Biochemist: The target is a DUF2750 domain-containing protein from Alteromonadaceae, with this sequence: MTQTFSDLIAMDAEQRAEYTFTALLSQGQLWGLTQKAVWAMLSAEGDACTPLFPDQQTAQHWSDVHFPGAKARAISLDELQNTLFSQWQPDEVMLMLFPVVREEDAIVVKIDEMQQAIAEEQAR

The starting minibinder is: MSQEELRSLVRRLLRRGEFREFTLNGYLRVHVVIDETGKIVLLQRFRRDLRTGRWRPLALRRRKRIEPDPFFLTEDGERIPYDEFAR

The two are predicted to dock like this:
Amino acid sequence: MTQTFSDLIAMDAEQRAEYTFTALLSQGQLWGLTQKAVWAMLSAEGDACTPLFPDQQTAQHWSDVHFPGAKARAISLDELQNTLFSQWQPDEVMLMLFPVVREEDAIVVKIDEMQQAIAEEQAR
Amino acid sequence: MSQEELRSLVRRLLRRGEFREFTLNGYLRVHVVIDETGKIVLLQRFRRDLRTGRWRPLALRRRKRIEPDPFFLTEDGERIPYDEFAR
């Protein structure tokens, strides 16, 4: 079941985080932000975070406000688990799940915890 | 945050009435930490394991304020401020 861009943006932070996790598992991918092949980051209360989104449109819409010049880039589940988590973990990068322009807060999760959550769902 | 760290935090906040538990449906349960203004600052989700009937924790969701400090992170772990990045 597919929801519209407006429906997605209107969800609260907990709904957006859950939707994004579900999208990762059901669609096999998420969307991050890059510029010249380098990943966009920002801090949340002192923690380095990379924003991740359920689709291209939600990623690019946020990027156009907060990271002008960056582009939404699809990340497969395989690439996320086998390359990016390993690349980001030494720098203690957290995953910021589906921020929206209208809110100044976002839901973040640790990579270790996300890896465990994915493994739990795949074993089902 | 480890399960023990979460429990320690909850015990401190319970003395101030800031902890809440919600069961959302037969498969999802959440523990939340709420600050004095009612804002959720921590969320621990649990999913029911249908085989054992036990509640298993999912990734701890932390609500945090976004800071105005965009940067890029290279493969080598170098942080490059957004304003310094060429283009």
């Amino acid at each position: 079941m597919t929801q519209t861009f407006s429906d997605l943006i209107a969800m609260d932070a907990e709904q957006r985080a859950e939707y994004t996790f579900t999208a990762l598992l059901s669609q096999g991918q998420l969307w991050g932000l890059t510029q010249k092949a380098v990943w966009a980051m920002l801090s949340a209360e002192g923690d380095a975070c990379t924003p991740l989104f359920p689709d291209q449109q939600t990623a690019q819409h946020w990027s156009d406000v907060h990271f002008p010049g960056a582009k939404a880039r699809a990340i497969s589940l395989d690439e996320l688990q086998n390359t990016l988590f390993s690349q980001w973990q030494p720098d203690e990068v957290m995953l910021m799940l589906f921020p929206v322009v209208r809110e100044e807060d976002a839901i973040v999760v640790k990579i270790d915890e996300m890896q465990q959550a994915i493994a739990e769902e795949q074993a089902r | 945050m480890s399960q023990e760290e979460l429990r320690s935090l909850v015990r401190r906040l319970l003395r101030r009435g800031e902890f809440r538990e919600f069961t959302l449906n037969g498969y999802l349960r959440v523990h939340v930490v709420i600050d004095e203004t009612g804002k959720i600052v921590l969320l621990q989700r649990f999913r029911r394991d249908l085989r054992t009937g036990r509640w298993r924790p999912l990734a701890l969701r932390r609500r945090k304020r976004i800071e105005p400090d965009p940067f890029f992170l290279t493969e080598d772990g170098e942080r490059i401020p957004y304003d310094e990045f060429a283009r």

Structural biologist: Every structure and binding effect here is a computational prediction, with no experimental measurement behind it.

Biochemist: How does K to Y at binder position 64 affect recognition of the target?

Structural biologist: Predicted recognition suffers badly, so the starting design remains the running best. K64, on a binder strand, forms a salt bridge with the target's D47, lies against A44, E45 and V108, and makes a backbone hydrogen bond with A106. The mutant cannot be placed reliably on the target. Tyrosine removes the charge and may be too bulky here.

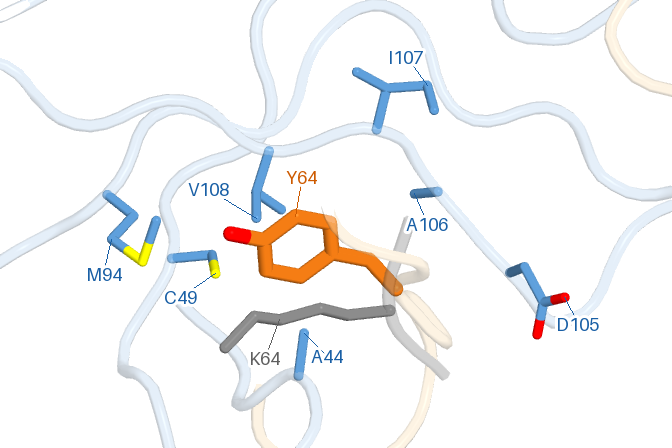
K to Y at position 64, overlaid on the earlier design's pose near target A44, A106 and V108, with the old side chain gray, the new one orange and target residues blue. These views use one predicted model apiece and draw its polar contacts as dashes; only those that persist from model to model count as bonds in the text.

Biochemist: What does K to L at position 64 do to affinity?

Structural biologist: It lowers predicted affinity sharply and is dropped. Again there is no trustworthy bound arrangement. Leucine is smaller than tyrosine, so bulk alone is an unlikely explanation. I infer that the site needs a flexible side chain whose polar tip can reach the target's D47.

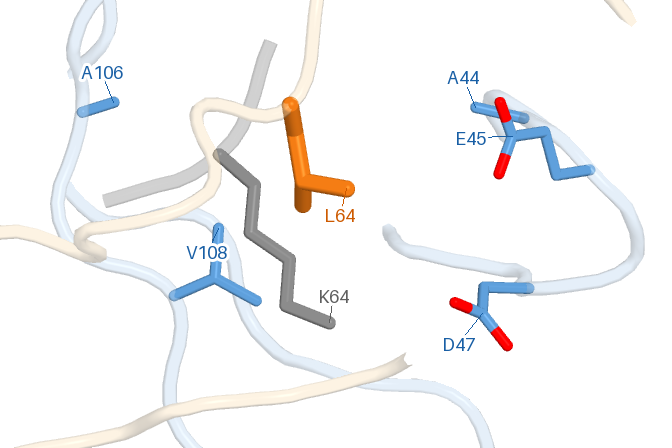
K to L at position 64, with target A44, E45, D47 and V108.

Biochemist: Would D to V at position 69 make a stronger or a weaker candidate?

Structural biologist: Much weaker, the prediction suggests, so D69 stays. From a binder loop, it hydrogen bonds to both the side chain and backbone of the target's S43. Valine's side chain can do neither, and its branching may strain the loop. The mutant's placement is too uncertain to confirm either idea.

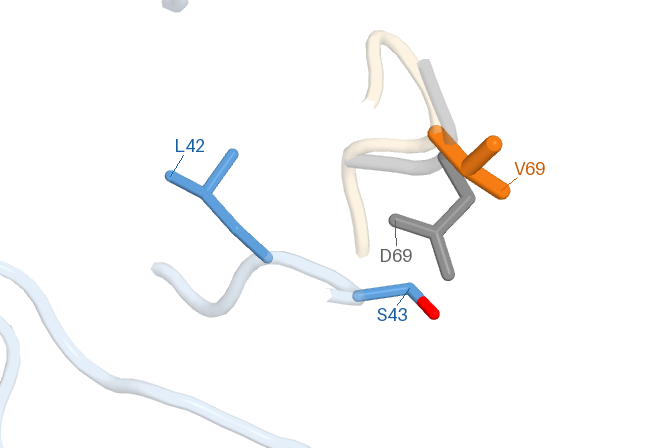
D to V at position 69, with target L42 and S43.

Biochemist: Could you help me understand how R to L at position 61 affects recognition?

Structural biologist: Predicted recognition improves, and this becomes the running best. On the binder strand, R61 lies against the target's A17, E18 and I107 and forms a salt bridge with E18. Leucine keeps only the I107 contact, while the binder's R63 gains a salt bridge with target E14. A compact hydrophobic side chain plausibly suits I107 better, with the new charge pair offsetting the lost one.

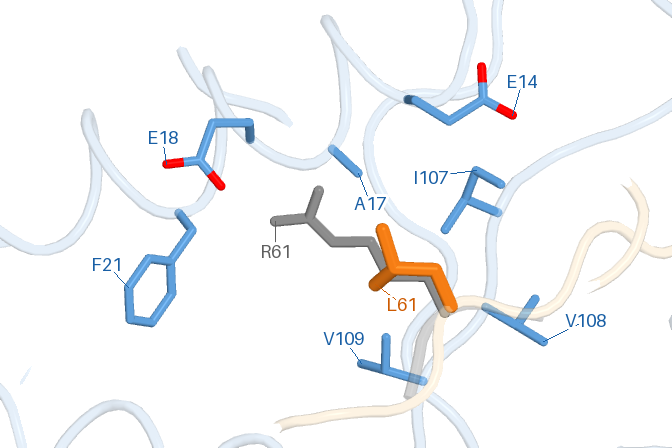
R to L at position 61, with target E14, A17, E18 and I107.

Biochemist: What happens to affinity with A to P at position 86?

Structural biologist: Nothing meaningful; predicted affinity holds steady, and the running best is unchanged. A86, in the binder's terminal helix, has no lasting contact with the target. Proline only grazes target Q35 and K36, and the binder's R87 gains a backbone hydrogen bond to K36. These peripheral additions apparently count for little.

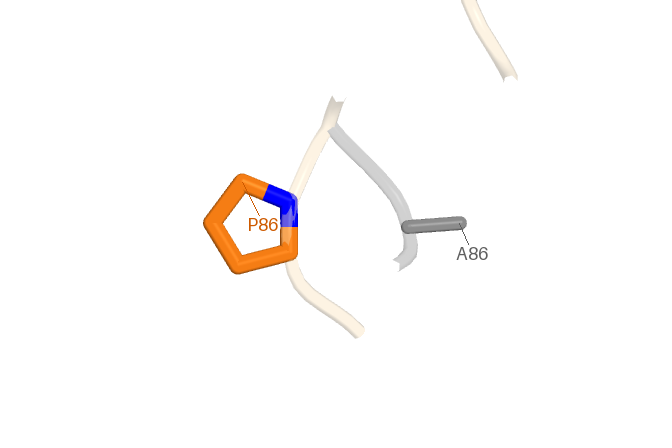
A to P at position 86, with no target residue close enough to be drawn.

Biochemist: Is the mutant with K to Q at position 64 stronger or weaker?

Structural biologist: Neither; it is predicted to be equivalent, and we keep lysine. Glutamine replaces the salt bridge to target D47 with a hydrogen bond, adds one to the backbone of A44, and preserves the other contacts, though the binder's F71 loses touch with A48. Alongside tyrosine and leucine, this suggests that a slender hydrogen bond donor matters more than the charge.

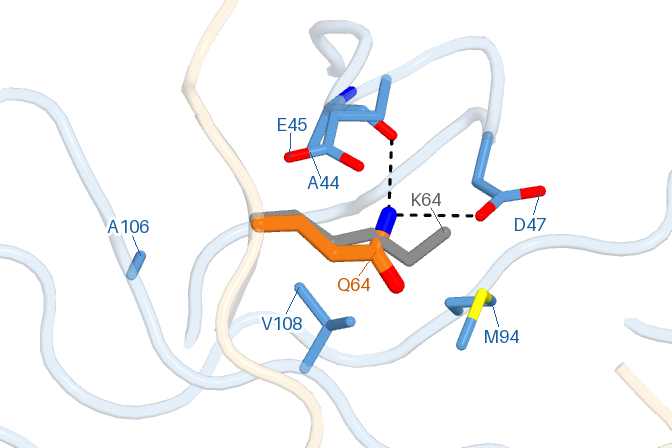
K to Q at position 64, with target A44, E45, D47 and V108.

Biochemist: How is recognition affected by R to K at position 65?

Structural biologist: It looks essentially the same in the prediction, so arginine stays. Lysine retains this strand residue's backbone hydrogen bonds with target E45 and its salt bridge with E104. Interestingly, the binder's D69 loses its contacts with S43 at no evident cost, so those bonds alone may not explain the valine result at position 69.

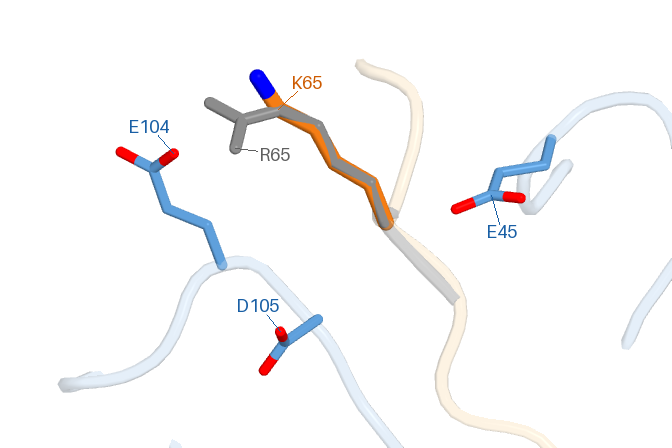
R to K at position 65, with target E45, E104 and D105.

Biochemist: What does L to D at position 58 do to affinity?

Structural biologist: It lowers predicted affinity a great deal and is discarded. L58, in a binder loop, makes no consistent target contact, whereas aspartate rests against the target's A117. The contacts don't explain such a large loss. One possibility is that a negative charge is unwelcome beside alanine and the acidic E120.

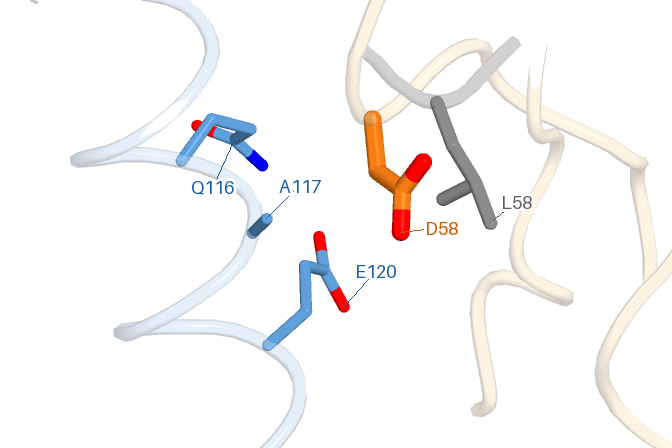
L to D at position 58, with target Q116, A117 and E120.

Biochemist: Would F to W at position 85 give a stronger or a weaker candidate?

Structural biologist: An equivalent one, by prediction, so phenylalanine stays. Both rings, on the binder's terminal helix, sit against the target's Q35, K36 and V38. The mutant adds hydrogen bonds with Q35 and K36, but the binder's R65 loses its salt bridge with E104. The smaller ring seems to cover this patch adequately.

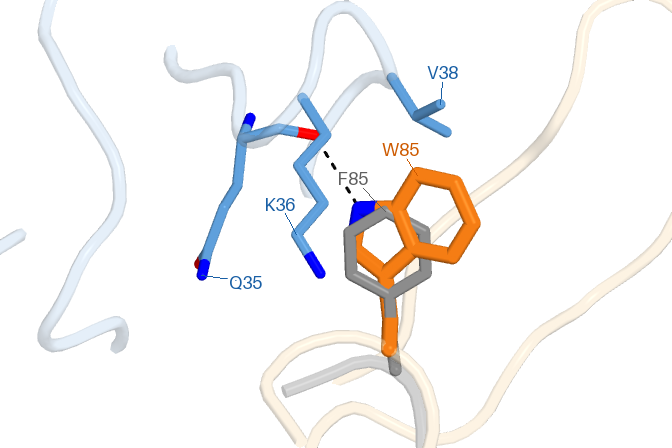
F to W at position 85, with target Q35, K36 and V38.

Biochemist: How well is the target recognised with R to Y at position 45?

Structural biologist: Predicted recognition suffers, and the mutation is left behind. R45 reaches from a binder strand to form a salt bridge with target E18, while tyrosine finds no stable partner. The binder's R62 and I66 also lose contact with M94 and A106, respectively. A positive side chain probably suits this acidic neighbourhood better.

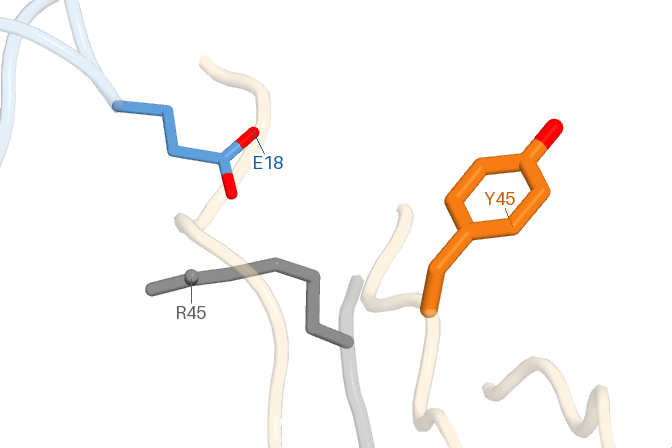
R to Y at position 45, with target E18.

Biochemist: And the effect on affinity of A to L at position 59?

Structural biologist: It raises predicted affinity, giving a new running best that also carries L61. Alanine in this binder loop touches only the target's E113. Leucine also reaches F21, V109, M114 and A117, apparently filling a hydrophobic pocket that a methyl group leaves mostly empty. The neighbouring L60 and L61 gain contacts too, although R65 gives up its salt bridge with E104.

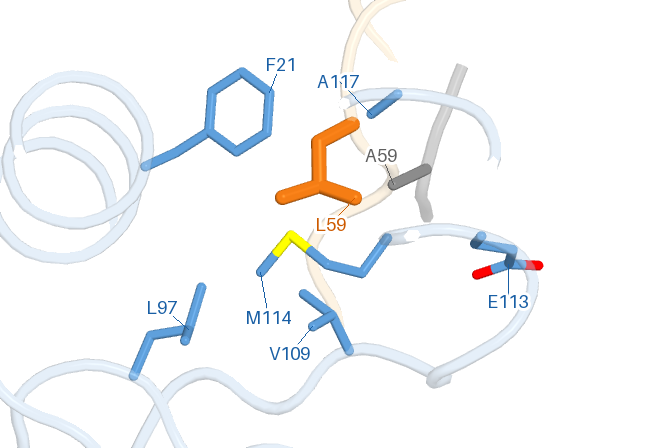
A to L at position 59, with target F21, V109, E113, M114 and A117.

Biochemist: Is a mutant combining Q to N at position 3, K to R at position 39 and L to G at position 58 stronger or weaker?

Structural biologist: Stronger, the prediction indicates, and all three mutations enter the running best. In the binder's first helix, Q3 lies against target E14 and Q15, while N3 hydrogen bonds to D12. R39, in a loop, keeps lysine's salt bridge with D105. G58 makes no lasting contact but may let its loop adjust: the binder's R54 and P57 now engage E120. Meanwhile R45 loses its salt bridge with E18, and L59 its contact with E113. No single mutation can be given the credit.

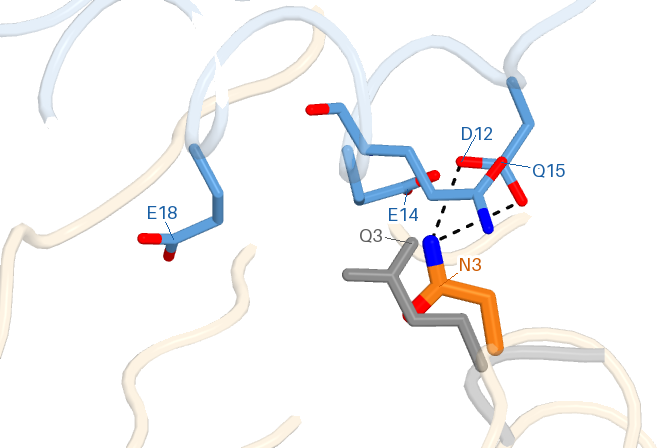
Q to N at position 3, with target D12, E14, Q15 and E18.

Biochemist: What about recognition with R to N at position 45, R to Y at position 65 and F to Q at position 71 together?

Structural biologist: Predicted recognition suffers, so none is kept. N45 only brushes target E18, as arginine now does. Y65 preserves the backbone bonds with E45 and leans against E104 and D105. Q71 keeps its strand pairing with M41 but loses phenylalanine's contacts with L42 and A48. That lost hydrophobic packing is a plausible cause, but the mutations aren't separated, and the binder's N3 hydrogen bond and R54 salt bridge also disappear.

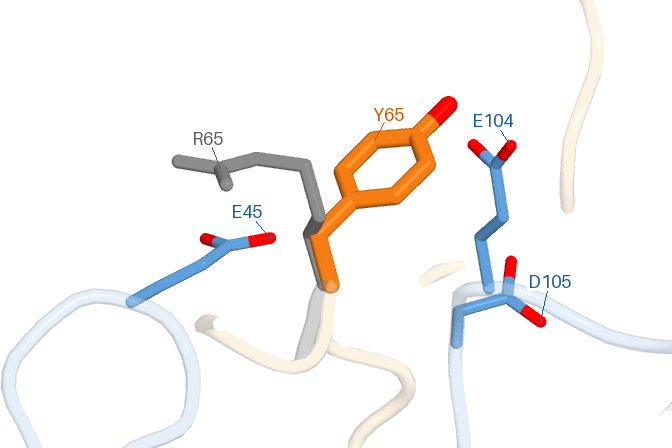
R to Y at position 65, with target E45, E104 and D105.

Biochemist: What does P to R at position 70 do to affinity?

Structural biologist: Predicted affinity hardly moves, and proline stays. Both residues contact the target's F67 from a binder loop, and arginine adds contact with L42 and hydrogen bonds to H66. However, the binder's I66 loses touch with L42, and D69 loses its bond to the backbone of S43. The gains and losses may simply cancel.

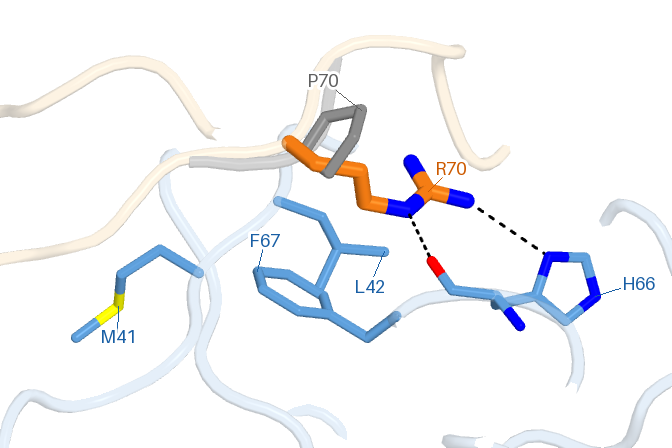
P to R at position 70, with target L42, H66 and F67.

Biochemist: Would R to N at position 79 make a stronger or a weaker candidate?

Structural biologist: Neither; it is modelled as equivalent and isn't adopted. R79, on a binder strand, only skims the target's A48, and asparagine makes no persistent contact. The binder's R65 regains its salt bridge with E104, but position 79 itself seems to contribute little.

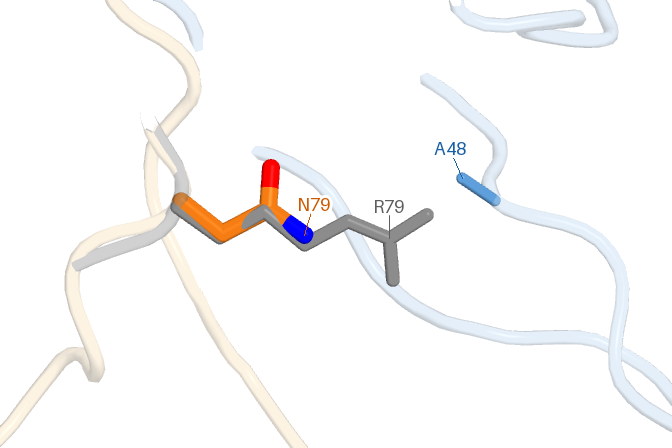
R to N at position 79, with target A48.

Biochemist: How does R to K at position 45 affect recognition?

Structural biologist: Predicted recognition is essentially the same, so the running best stands. Lysine restores the salt bridge with target E18, and the binder's R65 pairs with E104 again. Either positive residue seems acceptable, but recovering these probably exposed charge pairs brings no clear benefit.

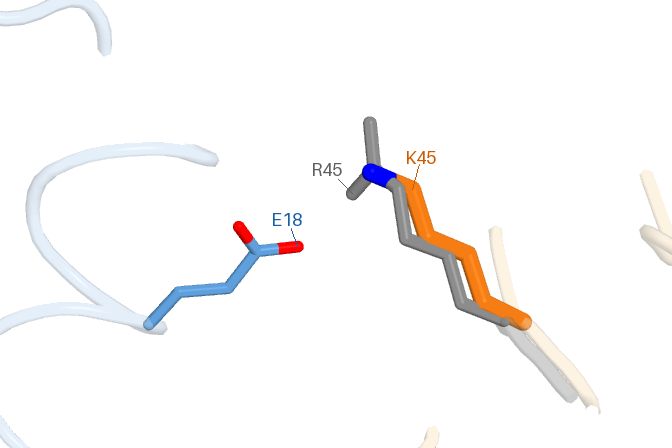
R to K at position 45, with target E18.

Biochemist: Which design is best overall?

Structural biologist: The one carrying N3, R39, G58, L59 and L61. It has a confidently modelled interface and is predicted to bind far better than the starting design: MSNEELRSLVRRLLRRGEFREFTLNGYLRVHVVIDETGRIVLLQRFRRDLRTGRWRPGLLLRRKRIEPDPFFLTEDGERIPYDEFAR

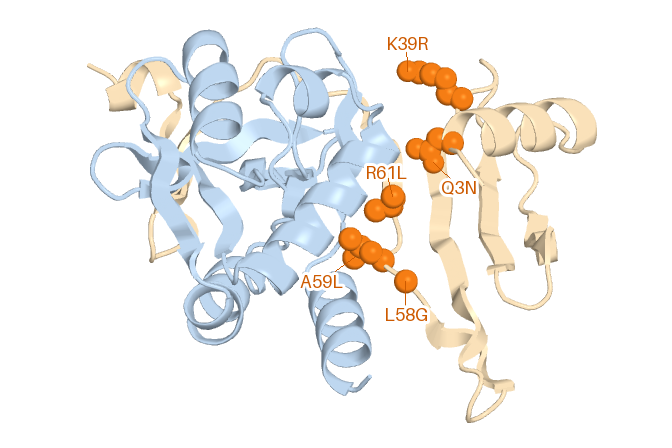
The final complex, with the target pale blue, the binder pale orange and side chains that differ from the start as orange spheres.

Biochemist: So what does this target want from a binder?

Structural biologist: The predictions favor an extended stretch of binder, roughly positions 59 to 73, that pairs its backbone with the target's and adds hydrophobic anchors. Leucine at 59 fills the pocket around target F21, V109 and M114, and leucine at 61 covers I107. The binder's I66 and F71 sit against target L42, while its F72, Y82 and F85 cover the surface around V38 and F67, though these are less directly tested.

Position 64 favors lysine or glutamine facing target D47, and position 69 favors aspartate over valine. Positive residues at 39, 45, 62 and 63 complement the acidic surface, but extra salt bridges or peripheral contacts don't reliably improve predicted binding. The predictions argue against leucine or tyrosine at 64, valine at 69, aspartate at 58 and tyrosine at 45, and more tentatively against giving up the aromatic ring at 71.